# Shaping a minibinder against a bacterial globin

The target is a globin domain-containing protein from Alphaproteobacteria. Its binding site spans several helices and neighbouring loops, mixing hydrophobic side chains with polar and acidic ones.

Target sequence: MPNAEIIHATFERAAEACADPAPLVYARLFALRPDFKPLFDMDTDGGVRGSMLETCFEAILGLVEGSGSQRVILSAARFSHGGYGVEGAEFDVMFASIRDVFRDLLMPDWTADEEAAWADLLGEIAAIA

Starting minibinder, 63 residues: MSNKEKVQKLIRELIEENEKKGYEMPADFYKALAKVNLDELSEKVKEEIVETLKRKLKKVRAR

A model of the two together, with the target as the first chain:
């Protein structure tokens, strides 16, 4: 299990540093995967992007707290299209983008313990079948 | 209505609402969620899924 205390503290510190991380997360996602940008063309007001990010945050926090429902939701997303379905592949990159943004927001105060906790988290998410 | 039936109904509604609005990626996620074997899940987990899906449905309908 990823370190729940560190992960929760990261979210709290990131929220203090930035009230709305969605623009930063999607900018990072699209820098890594420019081919994902057209998938959001119908999202003219950003509501879908915001809702999807909120879902990712809920899944992270549920996973570190041992939530059975959030684990089922993560598994469905991961497995749905042959291991890396539409959301499966974007799923992994999305969580890496969240980590990258939070790390950048918290520099220079990002710690080795945070790096390890988020690496464990991303590994657990990638391993969910 | 059982929790299993509630989950199934909410998933169908979420697929419909997202497809109607052109939100293909969320619709595909709910189609994947529809394939989960709900009989293997505890009543507590199903109740939690119901509450999550209700909140998501309200949000997509509000848009």
């Amino acid at each position: 299990m990823p370190n729940a205390e560190i992960i929760h503290a990261t979210f709290e510190r990131a929220a203090e540093a930035c009230a709305d991380p969605a623009p930063l997360v999607y900018a990072r996602l699209f820098a890594l995967r420019p081919d994902f940008k057209p998938l959001f063309d119908m999202d003219t007001d950003g509501g879908v992007r915001g809702s999807m990010l909120e879902t990712c945050f809920e899944a992270i926090l549920g996973l570190v707290e041992g939530s059975g429902s959030q684990r089922v939701i993560l598994s469905a997303a991961r497995f749905s299209h042959g291991g890396y379905g539409v959301e499966g592949a974007e799923f992994d990159v999305m969580f890496a983008s969240i980590r990258d943004v939070f790390r950048d927001l918290l520099m220079p105060d990002w710690t080795a313990d945070e790096e390890a906790a988020w690496a464990d988290l991303l590994g657990e998410i990638a391993a969910i079948a | 209505m059982s929790n299993k039936e509630k989950v199934q109904k909410l998933i169908r509604e979420l697929i419909e609402e997202n497809e109607k609005k052109g939100y293909e990626m969320p619709a595909d996620f709910y189609k994947a969620l529809a394939k989960v074997n709900l009989d293997e899940l505890s009543e507590k987990v199903k109740e939690e899924i119901v509450e999550t899906l209700k909140r998501k449905l309200k949000k997509v309908r509000a848009r």

All structures and binding effects described here are computed, not measured. Each step makes one or more substitutions in the running best, initially the starting design.

## Step 1: What does A32L do?

Binder Ala32, in helix 2, rests against target Ser80.

Prediction: Binding is weaker with leucine, so alanine stays. The binder can no longer be placed with confidence, leaving crowding by the larger side chain as only a guess.

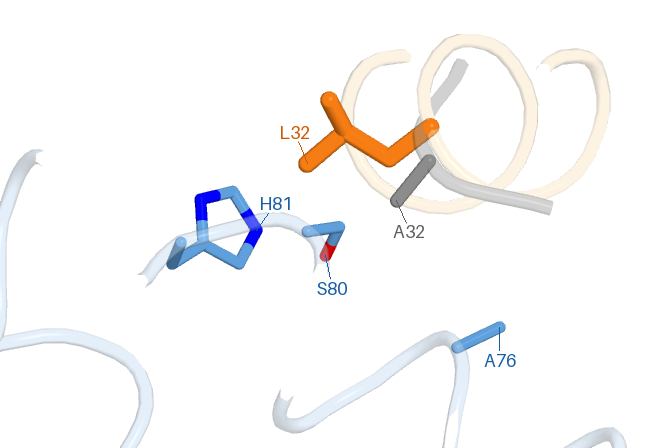
A32L near target Ala76, Ser80 and His81, with the old side chain gray, the new one orange and target residues blue. Throughout, dashed lines are the polar contacts of just the one model drawn; a bond that most other predictions lack is treated as absent in the text.

## Step 2: How does V36F fare?

Val36, in a binder loop, touches target Val72.

Prediction: Modelled binding weakens, and valine is retained. Phenylalanine reaches target Ser75 as well as Val72, but its rigid ring may fit this surface poorly.

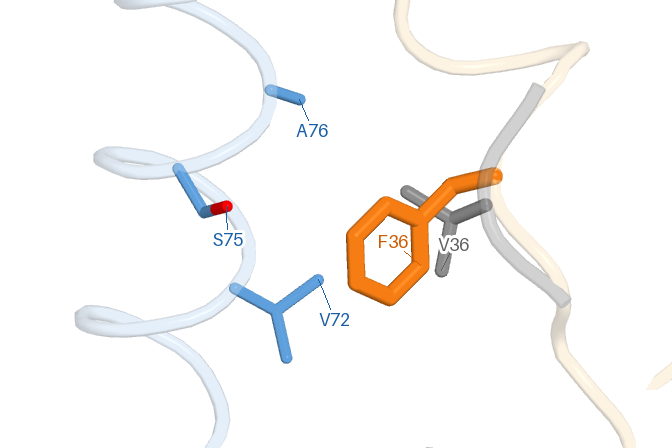
V36F beside target Val72, Ser75 and Ala76.

## Step 3: What follows from T52W?

Thr52, in binder helix 3, lies against target Ile73.

Prediction: Computed binding is stronger, and T52W joins the running best. Tryptophan keeps Ile73, adds target Thr55 and hydrogen-bonds to target Glu58, which loses its salt bridge to binder Arg55. A broad ring carrying an NH donor plausibly suits this boundary between hydrophobic and acidic surfaces.

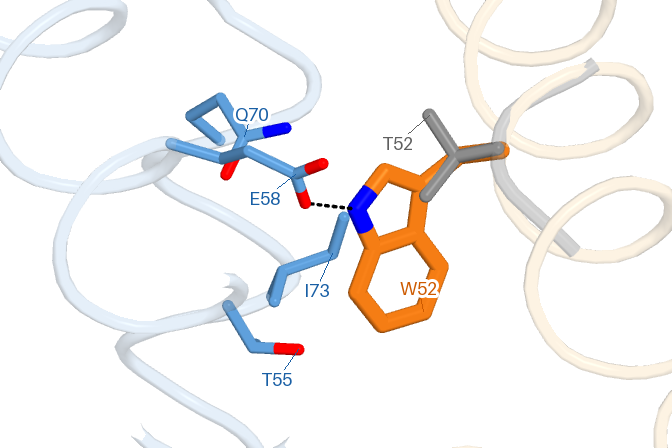
T52W among target Thr55, Glu58, Gln70 and Ile73.

## Step 4: What do Y23I, M25V and V36Y do together?

Binder loop residues Tyr23 and Val36 touch target Val48 and Val72, respectively. Met25, in helix 2, nestles among target Leu39, Phe40, Met52 and Tyr84, with a backbone hydrogen bond to Tyr84.

Prediction: The trio gives weaker binding and is dropped. Ile23 and Tyr36 keep their partners, while Val25 reaches only Met52. Losing methionine's reach is a likely cost, though the three effects cannot be separated.

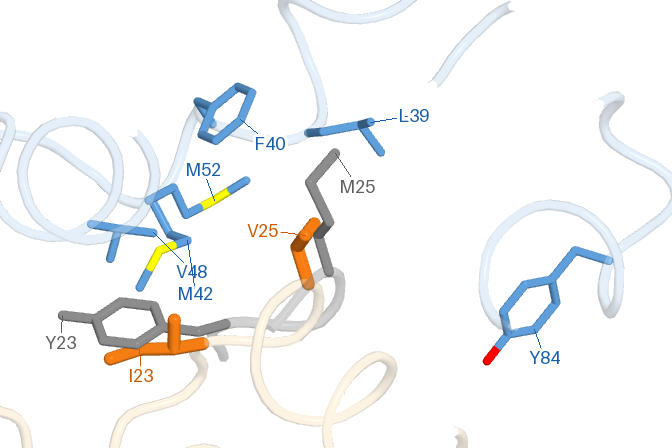
M25V and Y23I with target Leu39, Phe40, Val48, Met52 and Tyr84.

## Step 5: What happens with L33Y?

Leu33, in binder helix 2, contacts target Ala76.

Prediction: Binding is far weaker, so leucine remains. No reliable bound arrangement emerges to explain why, although tyrosine may be too long or too polar here.

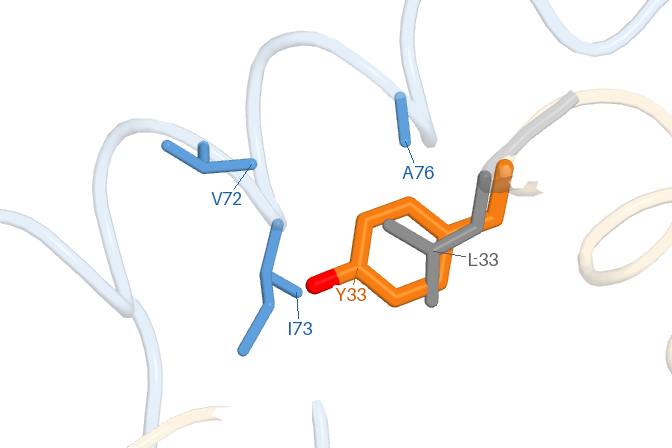
L33Y near target Val72, Ile73 and Ala76.

## Step 6: What is the effect of L41W?

Binder loop residue Leu41 leans on target Val72.

Prediction: Tryptophan makes expected binding much weaker and is discarded. It still touches Val72, so the contacts alone do not explain the drop.

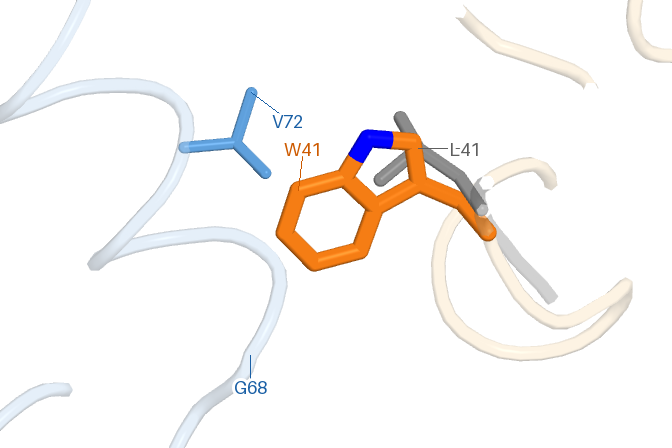
L41W beside target Gly68 and Val72.

## Step 7: How does D28E compare?

Asp28, in binder helix 2, sits against target Tyr84.

Prediction: Binding is about the same, and the running best keeps aspartate. Glutamate preserves both the charge and the Tyr84 contact, suggesting that a little extra length is tolerated.

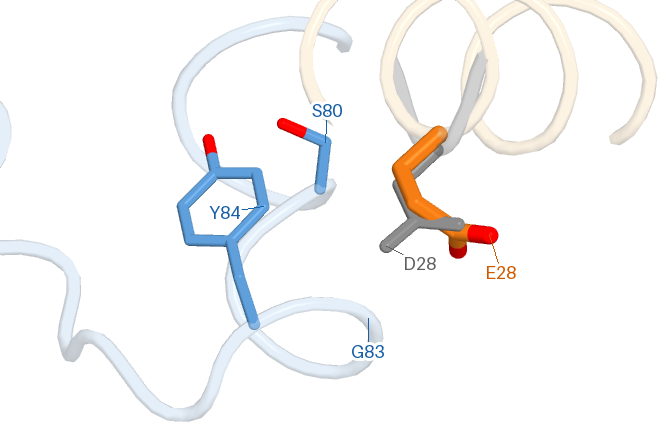
D28E near target Ser80, Gly83 and Tyr84.

## Step 8: What does K56Y do?

Lys56, in binder helix 3, hydrogen-bonds to target Thr55 and forms a salt bridge with target Glu58.

Prediction: Far weaker binding results, so lysine stays. Tyrosine hydrogen-bonds to both partners but carries no positive charge, which suggests that the charge pairing itself matters.

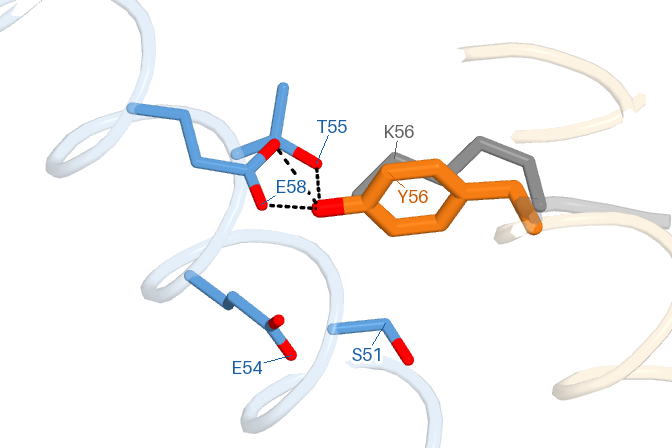
K56Y with target Ser51, Glu54, Thr55 and Glu58.

## Step 9: What comes of E48T?

Glu48, in binder helix 3, touches target Ser69 and hydrogen-bonds to it.

Prediction: With threonine, modelled binding is much weaker, and glutamate is kept. Thr48 still touches Ser69 but is probably too short for the hydrogen bond, which disappears. Binder Ile49 also loses contact with target Val72.

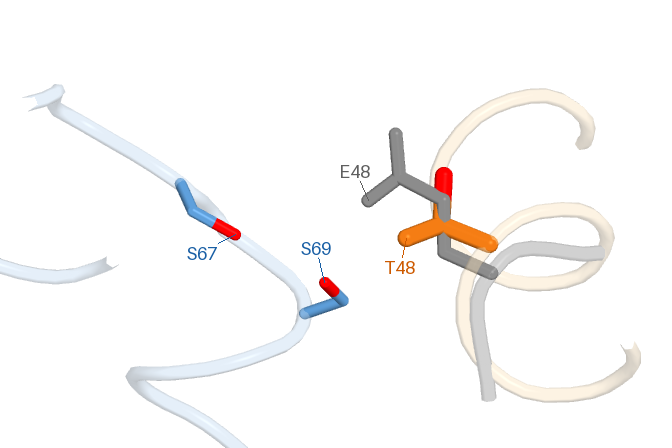
E48T beside target Ser67 and Ser69.

## Step 10: How does Y23W fare?

Binder Tyr23 rests on target Val48 from its loop.

Prediction: Binding is essentially unchanged, so tyrosine remains. Tryptophan keeps Val48 and adds target Met42, a reminder that an extra contact need not bring a predicted gain.

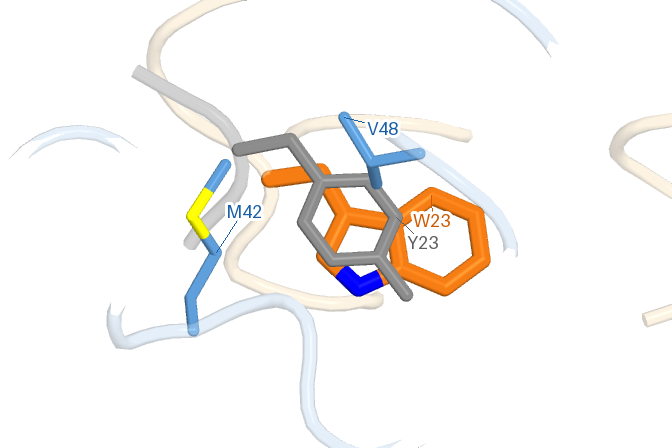
Y23W next to target Met42 and Val48.

## Step 11: What happens with V45I?

Val45, in binder helix 3, covers target Gly68 and Ser69.

Prediction: Isoleucine gives stronger computed binding and is carried forward. Its partners are the same, so the contacts offer no direct explanation. The added carbon may fill space over the glycine, which has no side chain.

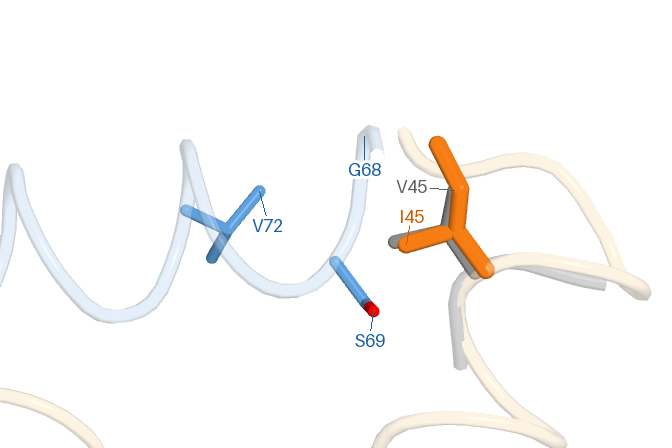
V45I near target Gly68, Ser69 and Val72.

## Step 12: What is the effect of W52G?

Binder Trp52 spans target Thr55 and Ile73 from helix 3 and hydrogen-bonds to target Glu58.

Prediction: Binding becomes far weaker, and tryptophan stays. Glycine makes no lasting target contact, while binder Ile49 loses target Ser69 and binder Leu33 gains target Ile73. Together with step 3, this suggests that the large ring earns its place. Glycine may also loosen the helix.

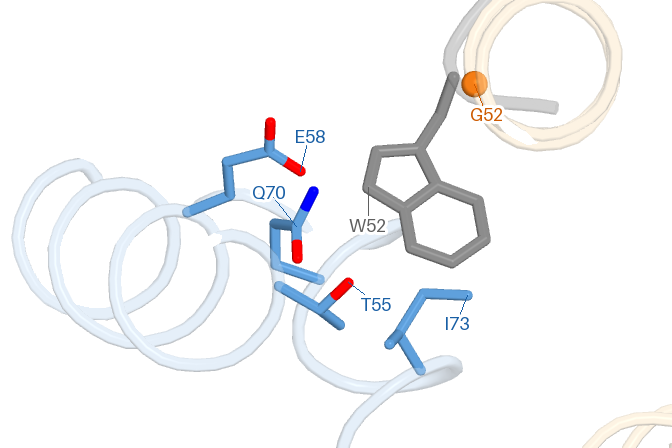
W52G among target Thr55, Glu58, Gln70 and Ile73.

## Step 13: What follows from E19R?

Glu19, in binder helix 1, has no consistent partner on the target.

Prediction: The charge reversal leaves binding weaker and is not kept. Arginine finds no partner either, so contacts cannot account for the result. Altered electrostatics within the binder is one possibility.

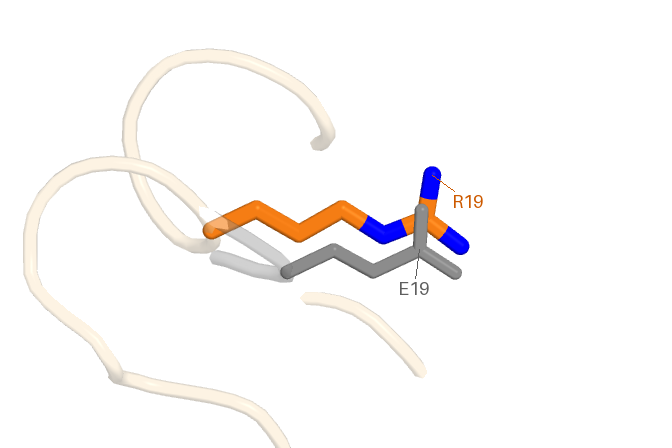
E19R, with no target residue close enough to be drawn.

## Step 14: What do L14A, P26M and V36I do together?

Leu14, in binder helix 1, makes no sustained target contact. Pro26, in helix 2, touches target Val48, and loop residue Val36 touches target Val72.

Prediction: Modelled binding is stronger, and all three enter the running best. Ala14 stays off the interface, Met26 reaches target Val48, Ser51 and Met52, and Ile36 covers target Val72 and Ala76.

The binder also shifts. Its Tyr23 now meets target Asp45 and Gly47, hydrogen-bonding to Asp45, while its Phe29 and Leu33 leave target Ala76 and its Trp52 leaves target Thr55. Broader hydrophobic packing may explain the gain, but no single substitution can take the credit.

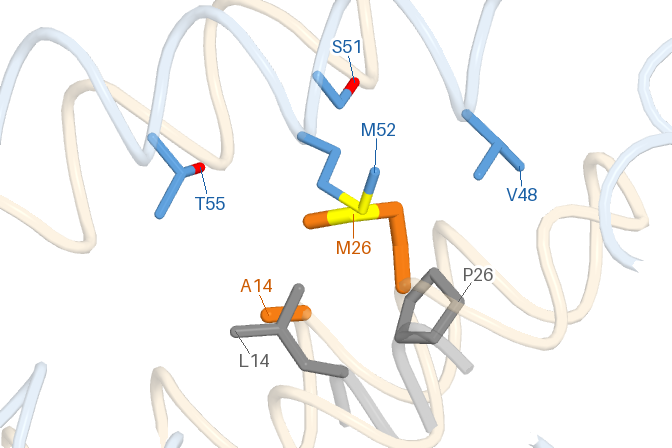
P26M and L14A, shown with target Val48, Ser51, Met52 and Thr55.

## Step 15: How does K59H compare?

Lys59, in binder helix 3, lies against target Glu54 and forms a salt bridge with it.

Prediction: Binding holds roughly level, and lysine is retained. Histidine hydrogen-bonds to Glu54, so a polar partner may suffice here.

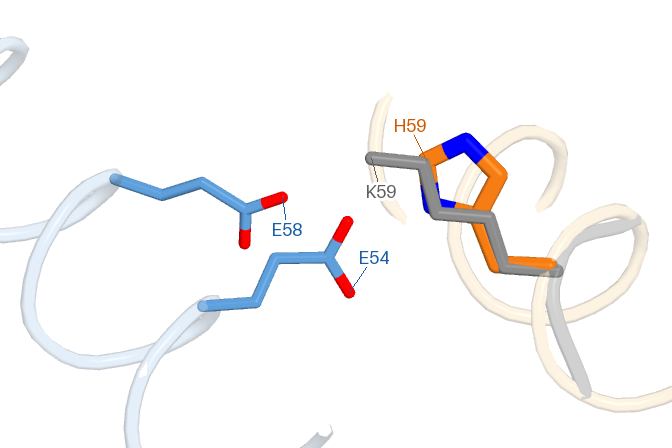
K59H beside target Glu54 and Glu58.

## Step 16: What do M26T, D28W and F29N do together?

All three sit in binder helix 2. Met26 touches target Val48, Ser51 and Met52; Asp28 contacts and hydrogen-bonds to target Tyr84; and Phe29 lies on target Thr55, Ile73 and Ala77.

Prediction: Expected binding is far weaker, so none is kept. Thr26 only grazes Val48, and Asn29 trades the ring's packing for a hydrogen bond to target Ser80. Trp28 meets target Ser80, Gly83 and Tyr84, hydrogen-bonding to the Ser80 backbone. Binder Leu33 regains target Ala76, but binder Tyr23 loses target Asp45 and Gly47. The new hydrogen bonds probably cannot repay the lost hydrophobic packing, though each substitution's share is unknown.

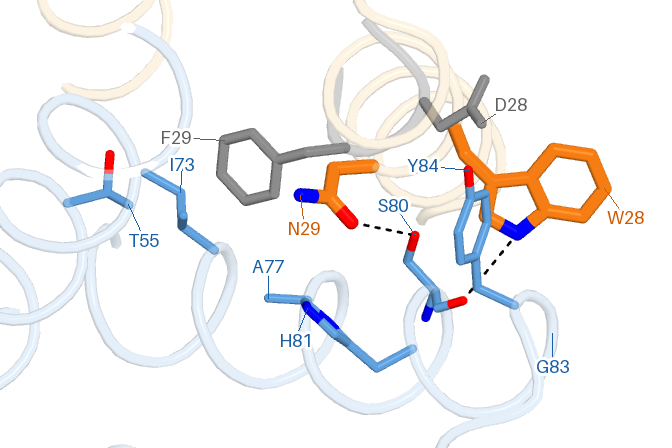
D28W and F29N with target Thr55, Ile73, Ala77, Ser80 and Tyr84.

## What this target wants from a binder

The overall best is the design from step 14, carrying L14A, P26M, V36I, V45I and T52W. Its predicted binding is far stronger than the starting design's, and its interface is modelled with confidence.

Final sequence: MSNKEKVQKLIREAIEENEKKGYEMMADFYKALAKINLDELSEKIKEEIVEWLKRKLKKVRAR

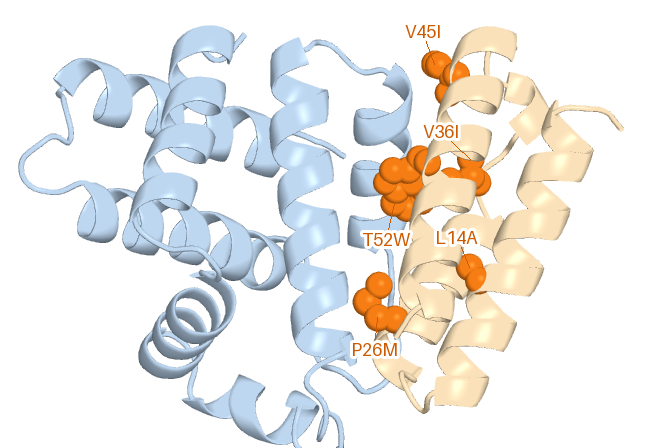
The final complex, with the target pale blue, the binder pale orange and side chains that differ from the start as orange spheres.

The predictions favor a hydrophobic face on binder helix 2: long, flexible Met25 and Met26 around target Val48 and Met52, and aromatic Phe29 over target Ile73 and Ala77, although these positions change only in groups. Along the target stretch from Gly68 to Ala76, they favor medium aliphatic side chains at binder positions 33, 36, 41 and 45, with a small Ala32 nearby at target Ser80.

On binder helix 3, they favor Trp52 between target Ile73 and Glu58, positively charged Lys56 paired with that same glutamate, and Glu48 reaching target Ser69. Binder positions 23, 28 and 59 tolerate related side chains.

The predictions argue against aromatic rings at binder positions 33, 36 and 41, leucine at 32, arginine at 19, shortening 48 or 52, removing the charge at 56, and exchanging helix 2's hydrophobic packing for polar contacts.